# A nanobody against a putative regulator protein

Our target, a putative regulator protein, has just one tryptophan in the sequence shown here. It sits on a helix near the C-terminus, in a largely helical site that mixes hydrophobic side chains with histidines and acidic residues. The binder was a nanobody of 125 residues. All the structures and binding outcomes you will meet were computed rather than measured.

Target sequence: MYQSELLDAYKKAKNYVQDKQIAHDLNVNASRISEMRKGRRYISDSEAVFLAENSGIDPEIALLGCHADRNENPHIKGMWENIAKKV

Starting nanobody: DVQLVESGGGSVQAGGSLRLSCAASGKTFDILIMGWFRQAPGKEREGVAAGLTRGDSTYYADSVKGRFTVSLDNAENTVYLQMNSLKPEDTALYYCAALKRRRSGGRSVGFDNYWGQGTQVTVSS

Co-folded model of the target and the binder:
Amino acid sequence: MYQSELLDAYKKAKNYVQDKQIAHDLNVNASRISEMRKGRRYISDSEAVFLAENSGIDPEIALLGCHADRNENPHIKGMWENIAKKV
Amino acid sequence: DVQLVESGGGSVQAGGSLRLSCAASGKTFDILIMGWFRQAPGKEREGVAAGLTRGDSTYYADSVKGRFTVSLDNAENTVYLQMNSLKPEDTALYYCAALKRRRSGGRSVGFDNYWGQGTQVTVSS
Repeated sequence: MYQSELLDAYKKAKNYVQDKQIAHDLNVNASRISEMRKGRRYISDSEAVFLAENSGIDPEIALLGCHADRNENPHIKGMWENIAKKV
Repeated sequence: DVQLVESGGGSVQAGGSLRLSCAASGKTFDILIMGWFRQAPGKEREGVAAGLTRGDSTYYADSVKGRFTVSLDNAENTVYLQMNSLKPEDTALYYCAALKRRRSGGRSVGFDNYWGQGTQVTVSS
């Protein structure tokens, strides 16, 4: 999922070691980050913008990638996700 | 807010060619991506080809690379799919798709999908 890659990019940009540090910055509990990585919860558009802006990523790229993650059809999801990575 | 209308589908012998068109109307300014999906009977809808409305970036499914070409006419808000060397496996309902930015205060704040009704392509052996 793109959203797990976005969380990784944020973690790297902040020099964080643990996902709970991301949870603190998003004002959510640590279990929500775990759910996002497992695909059980989607990153919101506002969360995507925050993570992208603090990772040196164009917010529009992050919004597009997270939008792709929310598609239920894996072929539609894969197509949008691949284009988002090339922008 | 956006309507997509496909045309150009039909029946053709294997090895033949077809050209699909899709015109977008309505609030088209913020369309970022236009492309094509297809769904064969008993299969899930799959991505075929897409292009950015601003820039030259395109994407193709591996199964159609070298045979299909997507192109965009931004002045007409129209996307085309040139399908060459058609195979029976290409038989499907072909859908036009658009990905549109949602804006607030001049910033992109999300995206929405838009779909056409589909146009049938049938390739006989």

Numbering runs sequentially along each chain, without an antibody scheme. The tryptophan is the target's W80, and the nanobody began with I33, F37, A97 and L99 resting against it. Each design was compared with the best one so far, which I will call the parent. Mutations always belong to the nanobody.

## CDR2 and the C-terminal end of the target

We began with L52I, in CDR2, where the leucine lay against the target's V87. Predicted binding after the mutation was essentially unchanged. Isoleucine reached the target's I83 and K86 as well as V87, but the extra contacts brought no evident benefit, and the parent stayed.

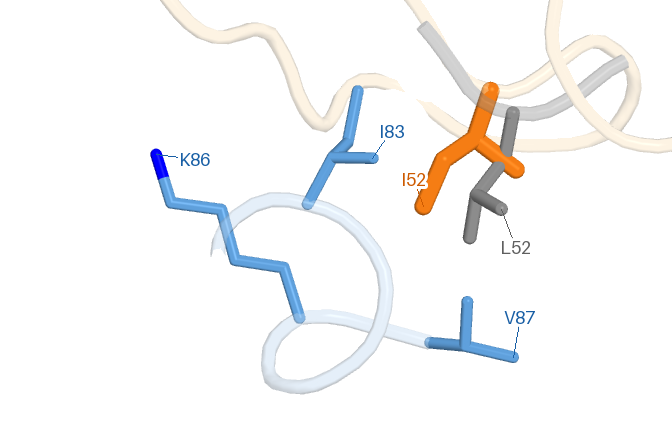
L52I beside the target's I83, K86 and V87, with the old side chain in gray, the new one in orange and target residues in blue. The close-ups each come from a single predicted structure, whose polar contacts are dashed; the discussion ignores those that don't recur across predictions.

Next came L32Q/L52Y. In CDR1, L32 grazed the target's L64, while L52 still rested on V87. As a result of the pair, predicted affinity decreased. The variant could not be placed reliably on the target, so we could not tell whether the polar glutamine, the bulky tyrosine or both were responsible.

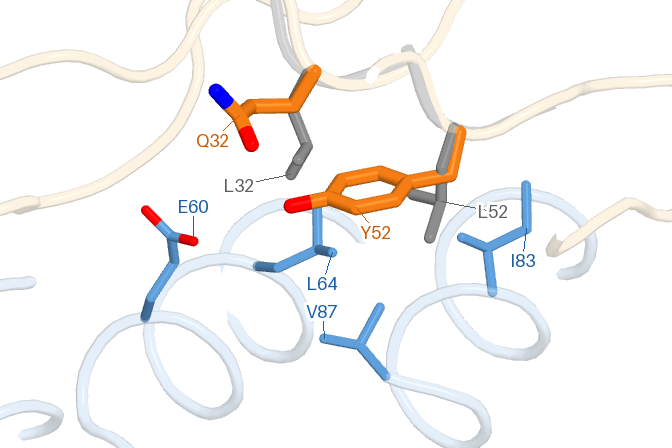
L32Q/L52Y laid onto the parent's pose, with the target's E60, L64, I83 and V87.

Y59V changed a CDR2 tyrosine that lay across the target's M79, N82 and I83. The predicted change in binding was an increase, and this design became the parent. Valine kept those partners and added K86. Elsewhere, the nanobody's L99 gained contact with the target's H67, and its N113 lost a hydrogen bond to W80. A compact, branched side chain may fit this helix face more comfortably than a large ring.

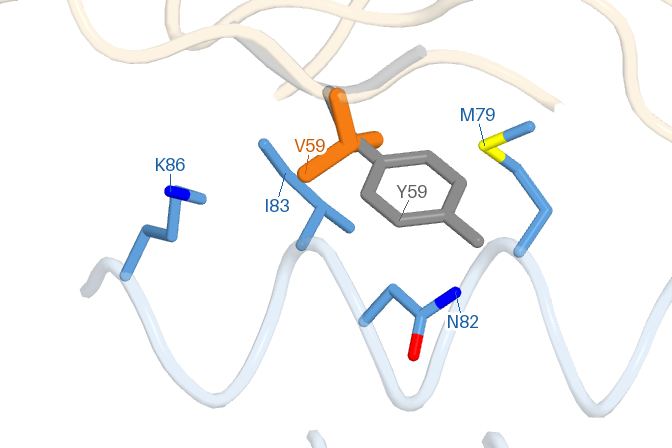
Y59V with the target's M79, N82, I83 and K86.

## Around H67, W80 and their neighbors

R102V/N113M altered two CDR3 residues: R102 formed a salt bridge with the target's D45, and N113 hydrogen-bonded to H67. Set against the parent, the variant was predicted to bind far less well. No dependable pose emerged. Neither hydrophobic replacement could make the original polar interaction, but the pair did not tell us which loss mattered.

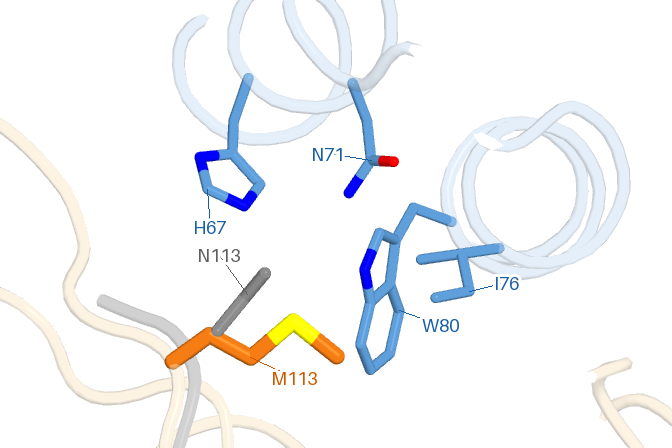
The N113M mutation of the pair, with the target's H67, N71, I76 and W80.

Then N113M was tried alone, replacing only the asparagine bonded to H67. In its presence, modelled binding appeared greatly diminished, and again the pose was uncertain. So this mutation was damaging without R102V, plausibly because methionine is longer and lacks the amide that engaged the histidine.

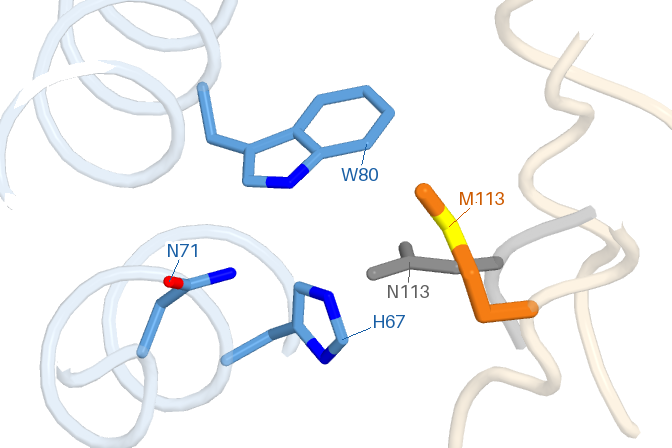
N113M with the target's H67, N71 and W80.

L32Q also had a turn alone, at a leucine that only brushed the target's E60 and L64. Predicted binding after this mutation was sharply reduced. Glutamine made equally faint contacts, with E60 and V87, which hardly explained so large an effect. Perhaps the leucine helped hold the nanobody's own loops in shape.

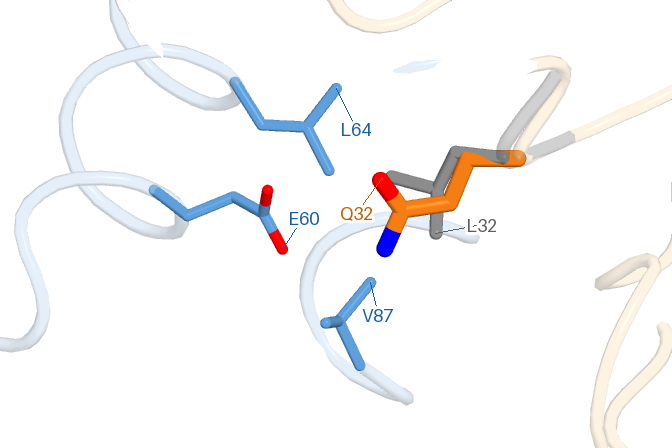
L32Q with the target's E60, L64 and V87.

A97Y enlarged an alanine at the base of CDR3 that sat directly against the target's W80. As a result, computed affinity fell steeply, and the complex had no reliable arrangement. The likely problem was space: a pocket that holds a methyl group against a tryptophan may have no room for another ring.

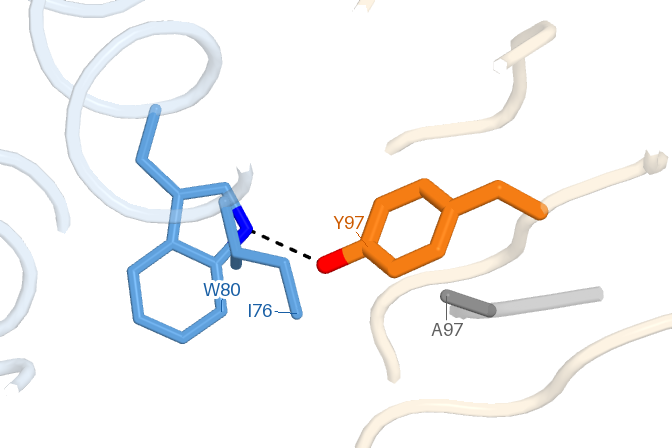
A97Y with the target's I76 and W80.

L52M took us back to the CDR2 leucine, which in this parent touched the target's I83 and V87. The predicted change in binding was a decrease. Methionine kept both contacts, and the backbone of the nanobody's T58 even gained a hydrogen bond to K86. The contacts did not account for the loss, although a flexible chain may settle here less well than branched leucine or isoleucine.

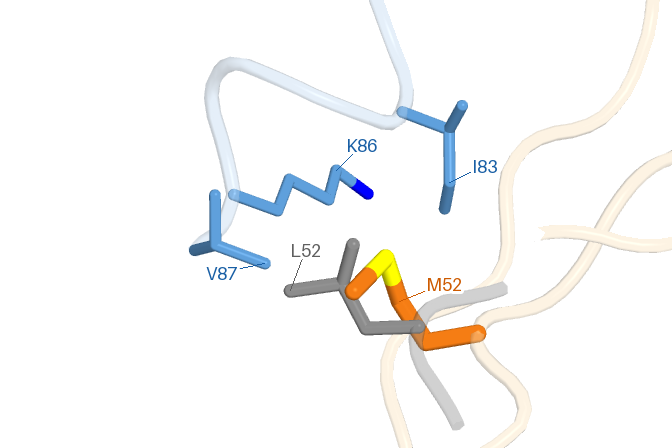
L52M with the target's I83, K86 and V87.

N113L exchanged the asparagine bonded to the target's H67 for a residue of similar size. Compared with the parent, its predicted binding was far inferior, and no trustworthy pose was found. Leucine and methionine had now fared alike, which suggested that this position needed polar chemistry and that matching the size was insufficient.

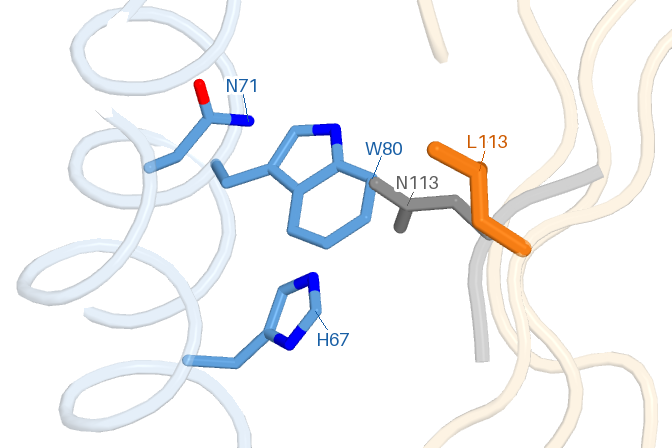
N113L with the target's H67, N71 and W80.

## The helix carrying E60, L63 and L64

S108L replaced a CDR3 serine that hydrogen-bonded to the target's E60. With leucine present, modelled binding appeared enhanced, and the design became the parent. Leucine lay against both E60 and L63, and the nanobody's G47 gained a backbone-to-backbone hydrogen bond with H75. Meanwhile, the nanobody's R101 lost its packing on E60, and F111 its backbone hydrogen bond to H67. Covering hydrophobic surface was probably worth more than the serine's bond; remember that even glutamate offers a stretch of carbon to lean on.

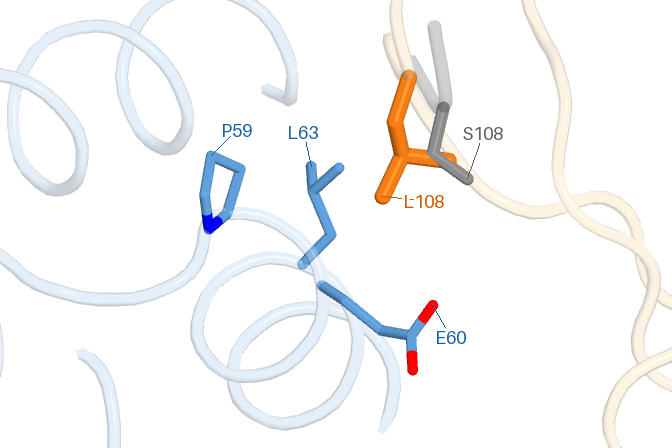
S108L with the target's P59, E60 and L63.

L52S/V59Y revisited CDR2, where L52 touched the target's I83, K86 and V87, and V59 touched N82, I83 and K86. Predicted binding after these mutations was much reduced. Serine made no lasting contact, while tyrosine returned to M79, N82 and I83. The nanobody's T58 gained a backbone bond to K86, but the G47 bond to H75 disappeared. Stripping hydrophobic cover and undoing an earlier gain could both have contributed.

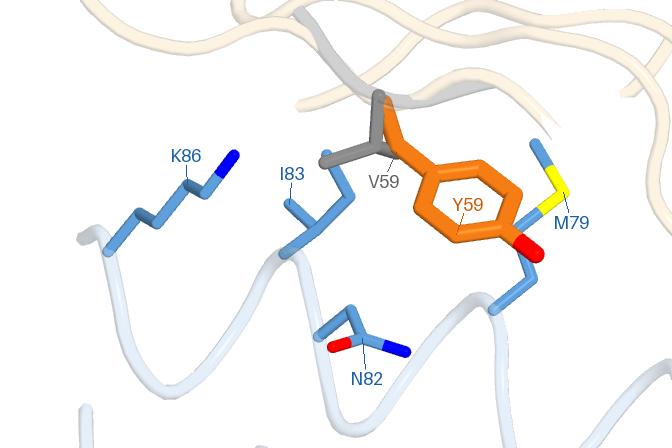
The V59Y mutation of the pair, with the target's M79, N82, I83 and K86.

L108I/F111I changed neighboring CDR3 contacts: L108 rested on the target's E60 and L63, and F111 on E60, L63 and L64. As a result, predicted affinity rose greatly, and both mutations were carried forward. I108 kept the leucine's partners, and I111 kept L63 and L64. The nanobody also gained packing of A50 on I83, R101 on E60 and N113 on H67. The two isoleucines may have let the whole interface seat more closely, though neither could be credited alone.

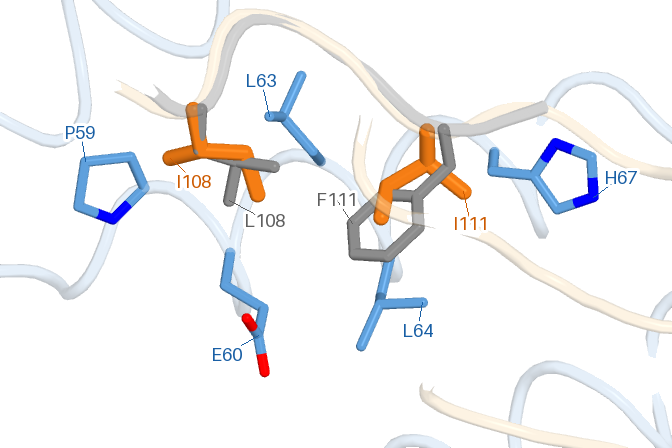
L108I/F111I with the target's P59, E60, L63, L64 and H67.

R102T/I108L involved the arginine paired with the target's D45 and the isoleucine on E60 and L63. The predicted change in binding was negligible, so the parent was retained. Threonine found no steady partner, and leucine touched P59, E60 and L63. The nanobody's I111 gained a backbone hydrogen bond to D45 but left L64, and R101 lost its packing on E60. The D45 salt bridge looked dispensable, at least with these compensations.

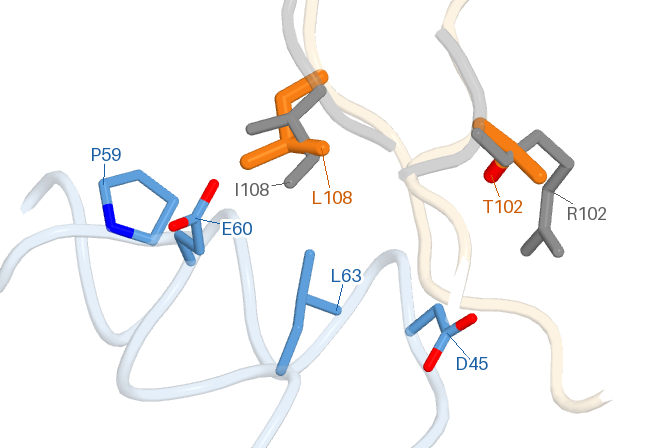
R102T/I108L with the target's D45, P59, E60 and L63.

## CDR3 and the flanking loops

In R101Q/N113G, the original arginine lay along the target's E60 and formed a salt bridge with it, while the asparagine packed against and hydrogen-bonded to H67. Set beside the parent, the variant was predicted to bind far more weakly. Glutamine managed a neutral hydrogen bond to E60, and glycine scarcely reached H67. Earlier results made N113G a suspect, but the lost charge may also have mattered.

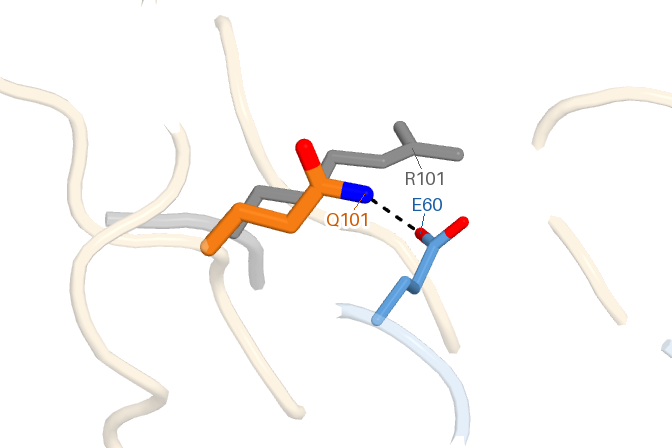
The R101Q mutation of the pair, with the target's E60.

F29S/L99G combined a CDR1 phenylalanine that had no consistent target contact with a CDR3 leucine touching the target's H67 and W80. With both mutations present, modelled binding appeared severely diminished, and the pose was unresolved. Glycine may have left a cavity beside W80, and serine may have unsettled CDR1; the design could not separate those effects.

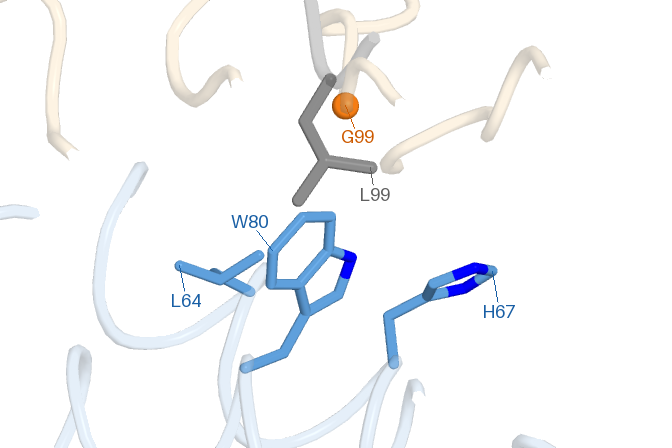
The L99G mutation of the pair, with the target's L64, H67 and W80.

I111S/N113A shortened the isoleucine on the target's L63 and L64 and the asparagine on H67. Predicted binding after the pair was drastically reduced, with no convincing placement on the target. Giving up hydrophobic cover and a hydrogen bond together probably left this stretch of CDR3 with little grip.

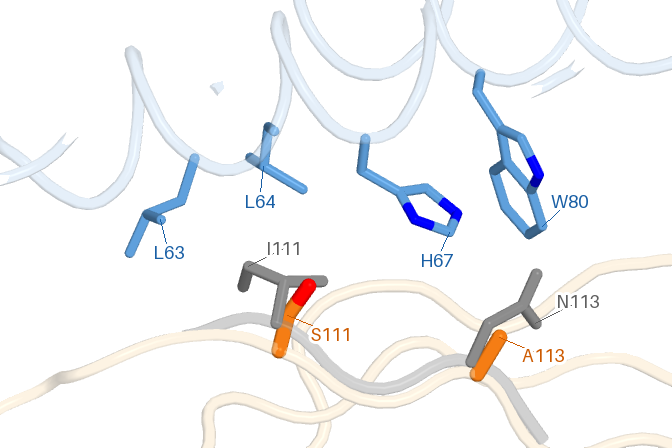
I111S/N113A laid onto the parent's pose, with the target's L63, L64, H67 and W80.

I111Q changed only the isoleucine lying on the target's L63 and L64. As a result, computed affinity decreased. Glutamine still touched both leucines and hydrogen-bonded to the L63 backbone, while its own backbone bonded to D45. The nanobody's L32 also reached E60, and its E44 bonded to N73. However, A50 left I83, and I108 left E60 and L63. The new hydrogen bonds apparently could not repay the lost packing.

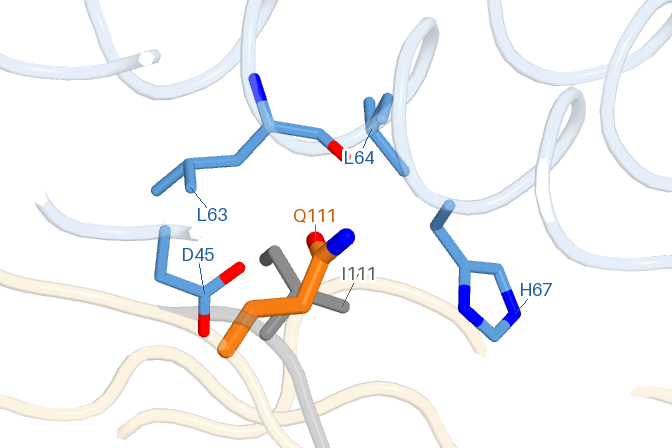
I111Q with the target's D45, L63, L64 and H67.

L99F put an aromatic ring in place of the leucine against the target's H67 and W80. The predicted change in binding was a large decrease. Phenylalanine kept both partners, and the nanobody's V59 gained M79, but A97 lost W80, I108 lost L63, and the G47 bond to H75 went. The extra bulk probably pried neighboring contacts apart.

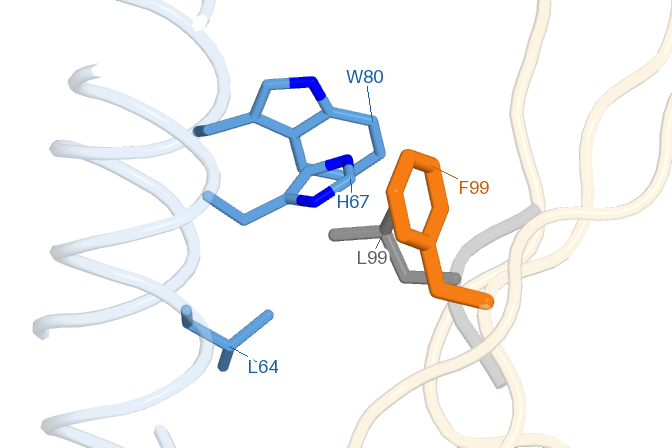
L99F with the target's L64, H67 and W80.

V59P replaced the CDR2 valine on the target's N82, I83 and K86. Weighed against the parent, its predicted binding was much poorer. Proline touched M79, N82 and I83 but not K86, and the nanobody's L32 gained contact with E60. Tyrosine had also missed K86, though the size of this loss may reflect proline distorting the nanobody's strand.

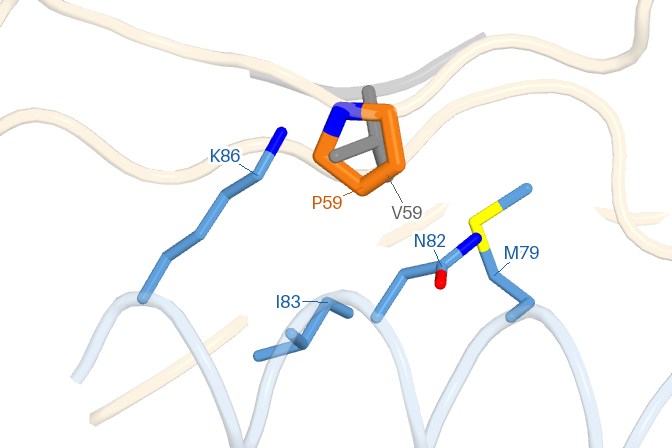
V59P with the target's M79, N82, I83 and K86.

## What the target wants

The best design came from the L108I/F111I step and differed from the start by Y59V/S108I/F111I. It was predicted to bind far better than the starting nanobody, with a confidently modelled interface.

Final nanobody: DVQLVESGGGSVQAGGSLRLSCAASGKTFDILIMGWFRQAPGKEREGVAAGLTRGDSTVYADSVKGRFTVSLDNAENTVYLQMNSLKPEDTALYYCAALKRRRSGGRIVGIDNYWGQGTQVTVSS

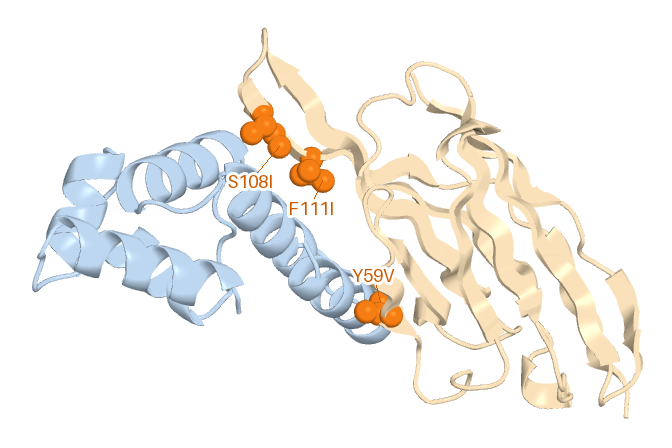
The whole final complex, with the target in pale blue, the nanobody in pale orange and the side chains that differ from the start as orange spheres.

The predictions favored a close, modestly sized hydrophobic fit. Around the target's W80, that meant keeping the nanobody's small A97 and its L99, alongside the untested I33 and F37. The target's E60, L63 and L64 were best covered by branched aliphatic residues, isoleucine or perhaps leucine at nanobody position 108 and isoleucine at 111. Along the target's N82, I83, K86 and V87, the favored choices were valine at nanobody position 59 and leucine or isoleucine at 52.

The clearest polar preference was the nanobody's N113 facing the target's H67, since every design that replaced it was predicted to bind far worse. The nanobody's R101 looked worth keeping opposite E60, although it was never changed alone. Its R102 bridge to D45 seemed more negotiable, and its R107 bridge to E53 went untested.

Finally, the predictions argued against aromatic bulk at nanobody positions 97 and 99, proline at 59, methionine at 52, and glutamine at 111 or even at the lightly contacting 32. On this target, they favored preserving snug packing over adding hydrogen bonds at its expense.